# A nanobody against the helical face of a bacterial toxin

The starting design was a nanobody that lay across a mostly helical surface of its target, a toxin from Gammaproteobacteria. Every structure and outcome described here is a computed prediction, with no measured affinity behind it.

Target sequence: MSEYRLSEAAEQDLRDMYEFGFREFGELQADQFYNKLFDRIELMIDSPMLGKAADEIYPGLRRFEFTPYVVFYQIKDYGIYVLRLLRQSQIVKARHFETSLESDS

Starting nanobody: QVQLVESGGGLVQAGGSLRLSCAASGITRRIYKMGWYRQAPGKERELVAGILTIIGFKYYADSVKGRFTISRDNAKNTVYLQMNSLKPEDTAVYYCAAHVSYRGYKVYWGQGTQVTVSS

The two are predicted to dock like this:
Amino acid sequence: MSEYRLSEAAEQDLRDMYEFGFREFGELQADQFYNKLFDRIELMIDSPMLGKAADEIYPGLRRFEFTPYVVFYQIKDYGIYVLRLLRQSQIVKARHFETSLESDS
Amino acid sequence: QVQLVESGGGLVQAGGSLRLSCAASGITRRIYKMGWYRQAPGKERELVAGILTIIGFKYYADSVKGRFTISRDNAKNTVYLQMNSLKPEDTAVYYCAAHVSYRGYKVYWGQGTQVTVSS
């Protein structure tokens, strides 16, 4: 049975996303976006290779687009580990992920 | 067949307190948000408080911030609303809602519980 887990940084990224959406577009749109994001994460558990490799940023990193965000994750024995949710407009570097790594490899 | 049951409503004097409970049963999918909404006669239903259950984020309408507290019992899919320093303008039917991740957006509603605050 596959599952997903969120880094602490990813949880904070999700709070930031929800707060921004709520402030700018209201509760209904923030809720719909949040729900669709988690529906996509559940799809990625079943088909983790659907995302793109992002090894050029950090070894073993993968990503999928969820406009205006990109979700960064790694494939794990249990499913996927979500490291970060960053805006598509950001310049992304290895340091964005170094504190998000799962402690047991 | 999700079922939401509210309880704890009633009549209270201004300045008083009430605690509402909402028990969710029949959960077959992840609940990503639970919340409280209220509707006074002749007005639209409005948000009171919500909790994003996956990440634990809580938020409140401006009109209740500092007076109301939402909380959740992780073991039982039960959400609470502690209402302190009640005002006559808090008089409304209070509804619990559960937002479920199921191929899009699905919201389940309770039948509501009346809160009446007398001056």
């Amino acid at each position: 049975m596959s599952e997903y887990r969120l880094s602490e940084a990813a949880e904070q990224d999700l709070r930031d996303m929800y707060e921004f959406g709520f402030r700018e577009f209201g509760e209904l749109q923030a809720d719909q976006f949040y729900n669709k994001l988690f529906d996509r994460i559940e799809l990625m558990i079943d088909s983790p290779m659907l995302g793109k490799a992002a090894d050029e940023i950090y070894p073993g990193l993968r990503r999928f687009e969820f406009t205006p965000y990109v979700v960064f994750y790694q494939i794990k024995d249990y499913g996927i580990y979500v490291l970060r949710l960053l805006r598509q407009s950001q310049i992304v570097k290895a340091r964005h992920f170094e504190t998000s790594l799962e402690s047991d490899s | 067949q999700v079922q939401l049951v509210e309880s704890g409503g009633g009549l209270v004097q201004a300045g008083g307190s009430l605690r509402l409970s909402c028990a969710a049963s029949g959960i077959t999918r992840r609940i990503y948000k639970m919340g409280w909404y209220r509707q006074a006669p002749g007005k639209e239903r409005e948000l009171v408080a919500g909790i994003l259950t996956i990440i634990g984020f809580k938020y409140y309408a401006d009109s209740v911030k500092g007076r109301f507290t939402i909380s959740r019992d992780n073991a039982k899919n039960t959400v609470y609303l502690q209402m302190n320093s009640l005002k006559p303008e808090d008089t409304a039917v209070y509804y619990c809602a559960a937002h479920v991740s199921y191929r899009g957006y699905k919201v389940y509603w309770g039948q509501g519980t009346q809160v009446t605050v007398s001056s």

Residues are numbered sequentially along each chain, not by an antibody scheme. The binder's CDR2 covered a stretch including target L14, R15, Y18 and F22, while framework residues Y37 and L47 met target E27. In CDR1, K33 formed salt bridges with target E27 and D31. CDR3 lay beside target N35 and D39.

## CDR3 and its neighbours

The first design carried Y105D, replacing a CDR3 tyrosine that packed against target L28, D31 and Q32. The substitution likely made the binder neither tighter nor looser, and it was not kept. The aspartate only grazed target D31 and N35, suggesting that the ring's packing had contributed little.

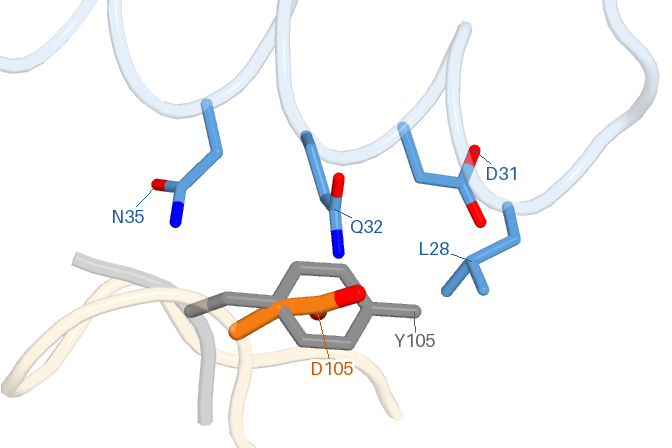
Y105D near target L28, D31, Q32 and N35, with the old side chain in gray, the new one in orange and target residues in blue. Each close-up shows one of several predicted models, with close polar atoms joined by dashes; the discussion ignores those that don't recur across predictions.

In L52A+G104D, binder L52 had rested on target Y18 and Y34, and the backbone of G104 had hydrogen-bonded to target N35 and D39. Introduced into the starting design, the pair produced a predicted loss in binding. No reliable pose emerged. Alanine may have left a hollow beside the tyrosines, or aspartate may have repelled D39.

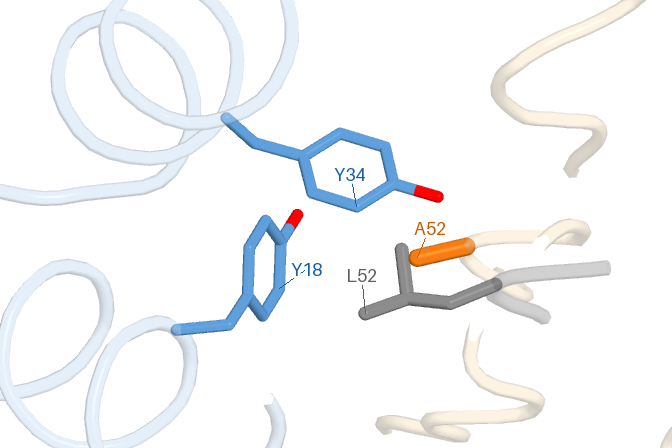
L52A beside target Y18 and Y34.

R30Y+Y105P changed the same CDR3 tyrosine along with a CDR1 arginine that packed against and hydrogen-bonded to target Y4. Predicted binding worsened. The complex could not be placed with confidence. Proline restricts the backbone and might have distorted CDR3, but its effect was not separated from that of R30Y.

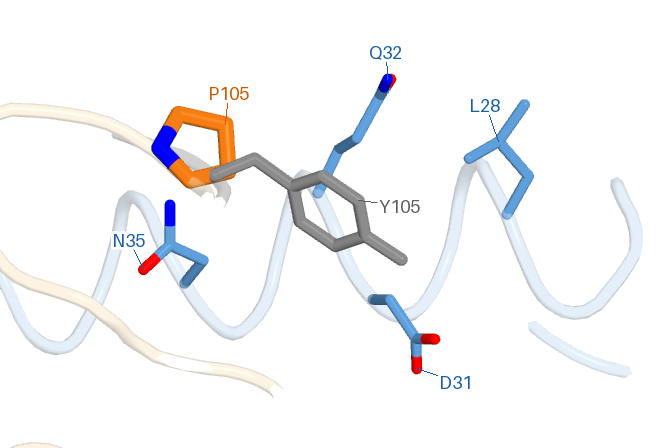
Y105P with target L28, D31, Q32 and N35.

Next came R30Y+K33Y+H99N+G104Q. Binder R30 had touched target Y4, K33 had paired with E27 and D31, H99 had brushed D31, and G104 had bonded to N35 and D39. Modelled against the target, this variant showed a large loss in affinity. Its pose was uncertain. Removing the lysine's charge was a plausible cause, though any of the substitutions could have contributed.

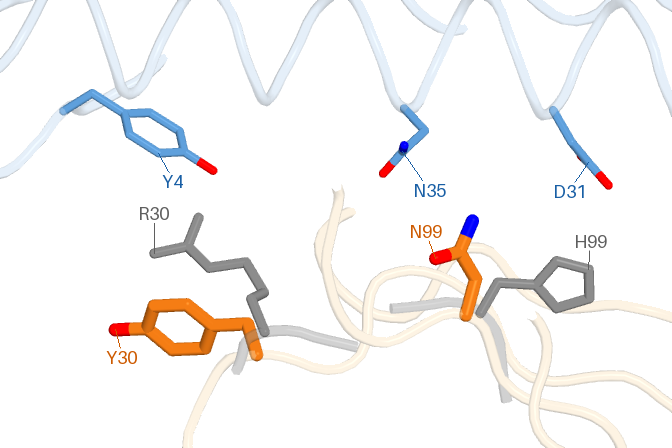
R30Y and H99N, laid onto the earlier design's pose, with target Y4, D31 and N35.

R30T+Y32A+S101N+G104H also altered R30 and G104, together with Y32, which packed on target Y34 and N35, and S101, which hydrogen-bonded to D39. In silico, the set left affinity about the same, and the starting design remained the best so far. Binder T30 and H104 made no lasting contact, while A32 and N101 touched the target only lightly. The original contacts at these positions therefore seemed dispensable.

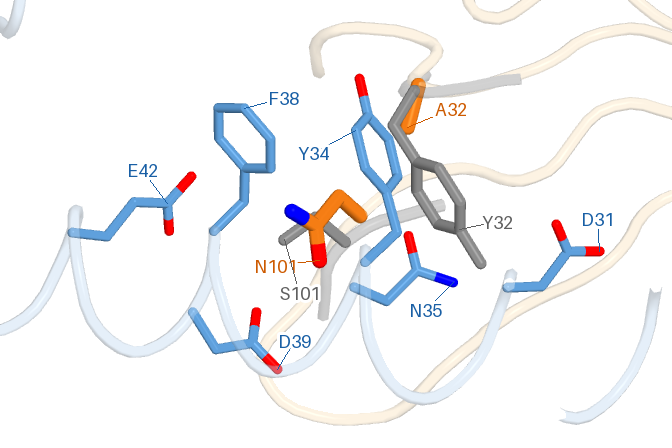
Y32A and S101N among target D31, Y34, N35, F38, D39 and E42.

## The acidic patches

K33R exchanged the binder lysine that bridged target E27 and D31 for another cation. Following this substitution, the complex was predicted to be far less stable. No dependable pose was found. Since the charge was preserved, shape probably mattered: arginine's longer reach and broad, flat tip may not have fitted where lysine's compact amine did.

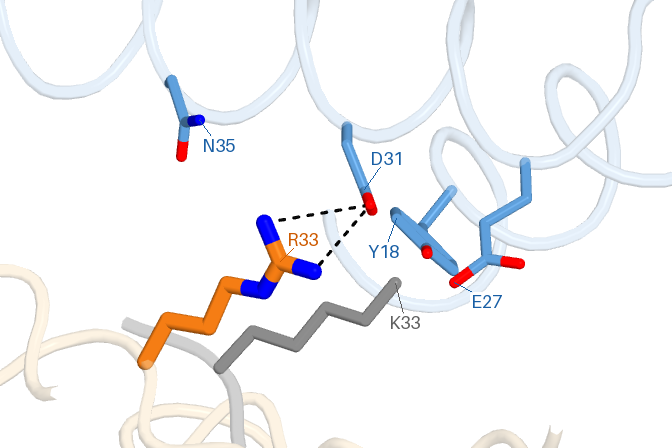
K33R with target Y18, E27, D31 and N35.

S101R replaced the CDR3 serine that hydrogen-bonded to target D39. It likely made the binder much tighter, and this became the best design so far. The arginine formed salt bridges with target D39 and E42, hydrogen-bonded to N35, and packed against N35 and F38. Its length apparently let it lie along the helix and deliver a charge to acids that serine could not span. Elsewhere, binder Y32 and Y105 gained hydrogen bonds to target N35 and D39 respectively, while R30 lost touch with Y4.

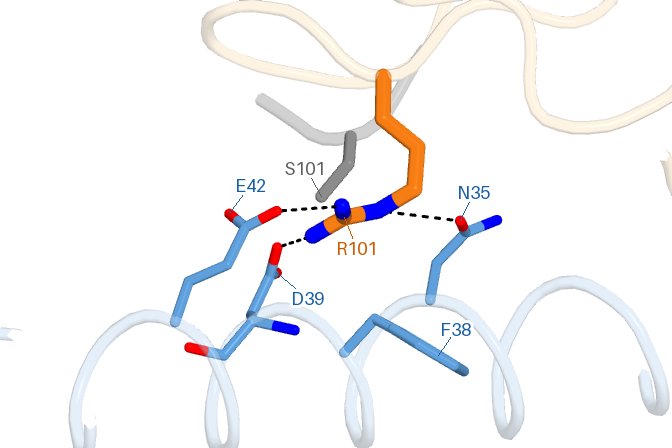
S101R beside target N35, F38, D39 and E42.

K33R+R101Y changed both the lysine at target E27 and D31 and the new arginine at D39 and E42. Introduced into the best design so far, it produced a large loss in predicted binding. There was no trustworthy pose to inspect. Tyrosine could not form salt bridges, but K33R had been damaging alone, so the cost of R101Y remained unknown.

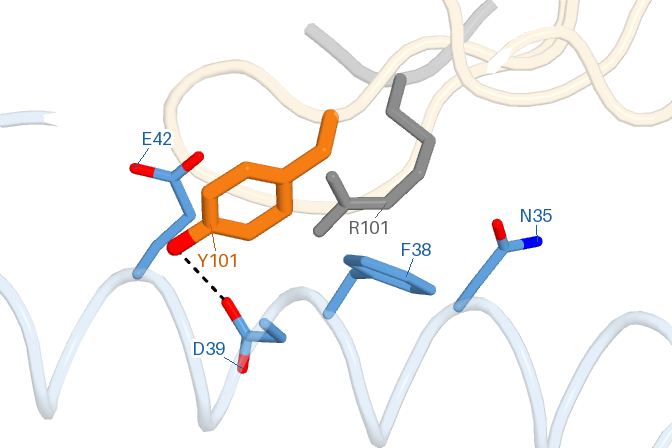
R101Y with target N35, F38, D39 and E42.

## CDR2 and the flanking loops

In L52V+Y105P, the binder's leucine had packed on target Y18 and Y34, and its tyrosine had packed on N35 and hydrogen-bonded to D39. Binding was computed to worsen. Valine still met both target tyrosines and proline still met N35, but the bond from position 105 to D39 disappeared, as did R101's packing on N35. A looser fit at 52 or a constrained CDR3 could each explain the result.

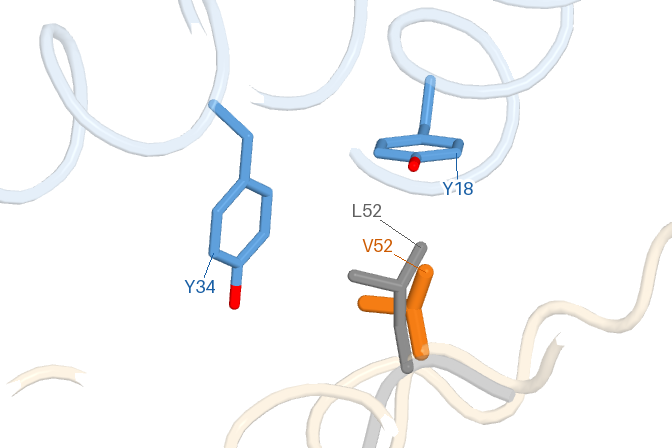
L52V beside target Y18 and Y34.

I54L+I55V reshaped CDR2. Binder I54 had by then only skimmed target Y4, L6, E11 and Y34, while I55 packed on L14 and R15 and made a backbone hydrogen bond to R15. This variant showed a gain in predicted affinity and became the best design so far. Leucine packed against target L6 and F38, and valine kept the contacts at 55 while also meeting E11. The two probably fitted this largely nonpolar patch more snugly, though neither was tested alone.

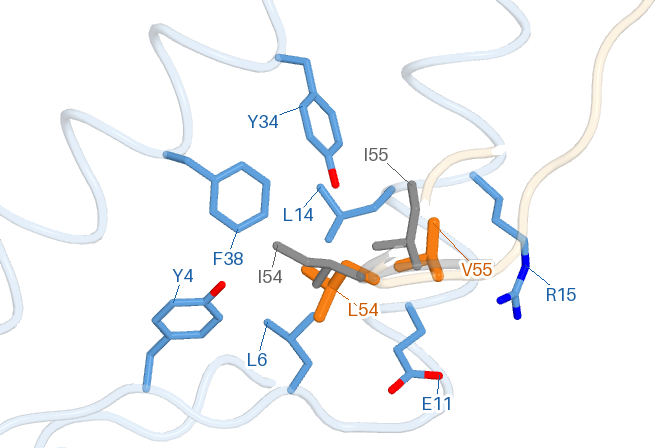
I54L and I55V with target Y4, L6, E11, L14, R15, Y34 and F38.

The next design was T28V+Y32W+H99G+Y105V. Binder T28 had no persistent contact, Y32 lay on target Y34 and N35 and hydrogen-bonded to the latter, H99 brushed D31, and Y105 packed on N35. In silico, the set raised affinity, and all four substitutions were carried forward. Tryptophan spread across target D31, Y34 and N35, V105 stayed on N35, and V28 and G99 made no regular contact. Binder R101 traded its packing on N35 for a hydrogen bond to that residue's backbone. The broader ring may have helped, but the credit belonged to the group.

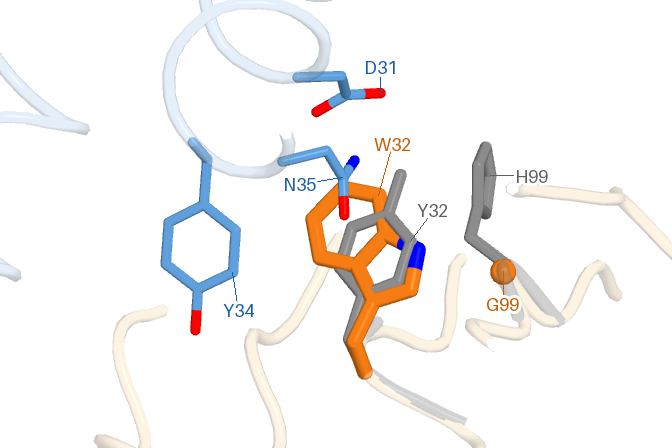
Y32W and H99G near target D31, Y34 and N35.

## Around target F38, Y18 and E27

R101F replaced the binder arginine that bonded to target N35, packed on F38 and paired with D39 and E42. Following it, the modelled complex was far less stable. Phenylalanine merely rested against D39, with no salt bridges or hydrogen bonds. This site evidently rewarded charge and hydrogen-bond donors more than bulk.

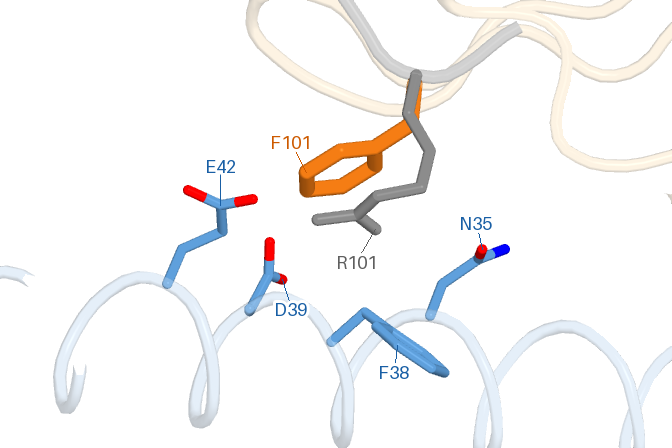
R101F with target N35, F38, D39 and E42.

L52Y put an aromatic ring in place of the binder leucine that touched target Y18 and Y34. It likely made the binder much looser. The tyrosine packed against and hydrogen-bonded to Y18 but no longer met Y34. Binder Y59 lost its own hold on Y18, and V55 lost E11. The larger ring probably crowded the site, costing more than its new bond returned.

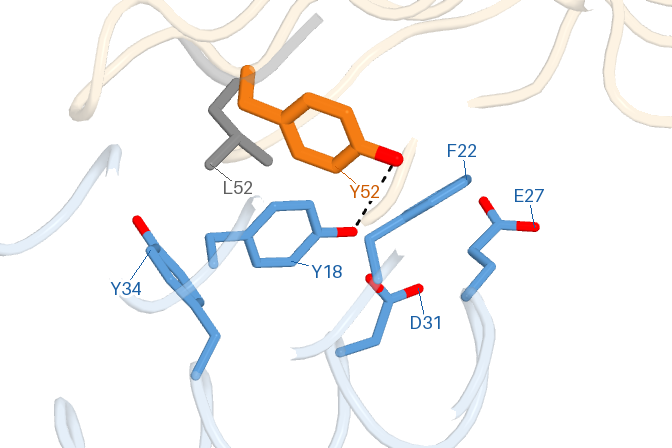
L52Y among target Y18, F22, E27, D31 and Y34.

K33Y+V55W replaced the lysine paired with target E27 and D31, and the valine seated on E11, L14 and R15. Introduced into the best design so far, it produced a steep loss in predicted binding. The pose was unresolved. Lost salt bridges, an oversized tryptophan, or both could have been responsible.

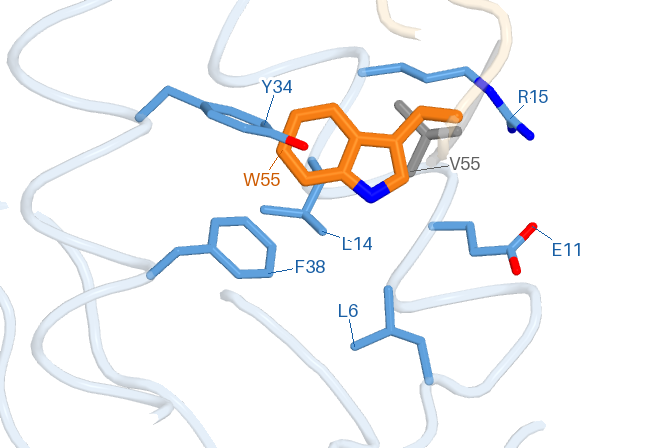
V55W, laid onto the earlier design's pose, with target L6, E11, L14, R15, Y34 and F38.

## Along target R15

F57Y added a hydroxyl to the CDR2 ring lying on target R15, Y18 and E19. Predicted binding held, and the substitution was not adopted. Tyrosine packed on the same residues without a new hydrogen bond, so the shared ring seemed to be what counted.

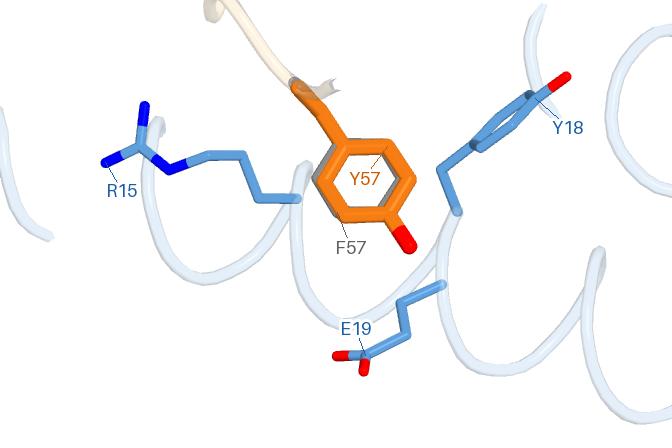
F57Y against target R15, Y18 and E19.

V55N changed the binder valine that packed on target E11, L14 and R15 and bonded through its backbone to R15. The variant showed a loss in computed affinity. Asparagine hydrogen-bonded to the backbone of E11 and still touched R15, but the L14 packing and the backbone bond to R15 were gone, and binder L52 lost Y34. A polar amide was probably a poor substitute for nonpolar contact here.

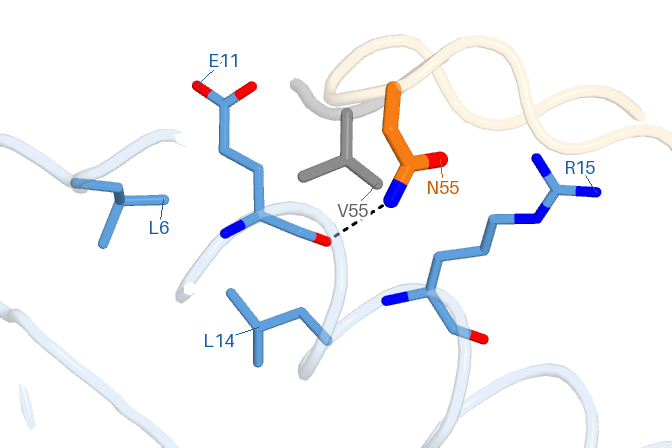
V55N with target L6, E11, L14 and R15.

## The whole interface

The best design overall carried T28V+Y32W+I54L+I55V+H99G+S101R+Y105V. It had a confidently modelled interface and was predicted to bind far better than the start.

Final nanobody: QVQLVESGGGLVQAGGSLRLSCAASGIVRRIWKMGWYRQAPGKERELVAGILTLVGFKYYADSVKGRFTISRDNAKNTVYLQMNSLKPEDTAVYYCAAGVRYRGVKVYWGQGTQVTVSS

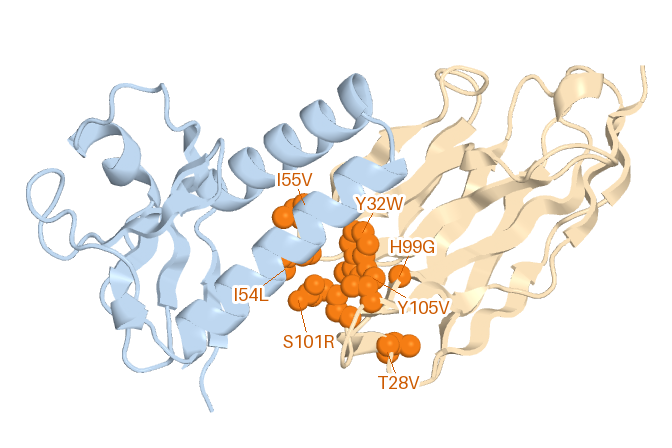
The final complex, with the target in pale blue, the binder in pale orange and side chains that differ from the start as orange spheres.

The predictions favored a particular cation at each acidic patch: lysine at binder position 33 for target E27 and D31, and arginine at 101 for D39 and E42. In CDR2, they favored moderately sized aliphatic side chains, with leucine at 52 against target Y18 and Y34, leucine at 54 against L6 and F38, and valine at 55 against L14. Either phenylalanine or tyrosine served at 57. Binder Y37, L47 and Y59 completed the contact around target Y18, F22 and E27 but were never varied. Tryptophan at 32 belonged to a favorable set, and positions 30 and 105 tolerated some change.

The predictions argued against arginine at 33, phenylalanine at 101, tyrosine at 52 and asparagine at 55. Tyrosine at 30, 33 or 101, smaller residues at 52, tryptophan at 55 and proline at 105 appeared only in unfavorable combinations, so the case against each was less direct.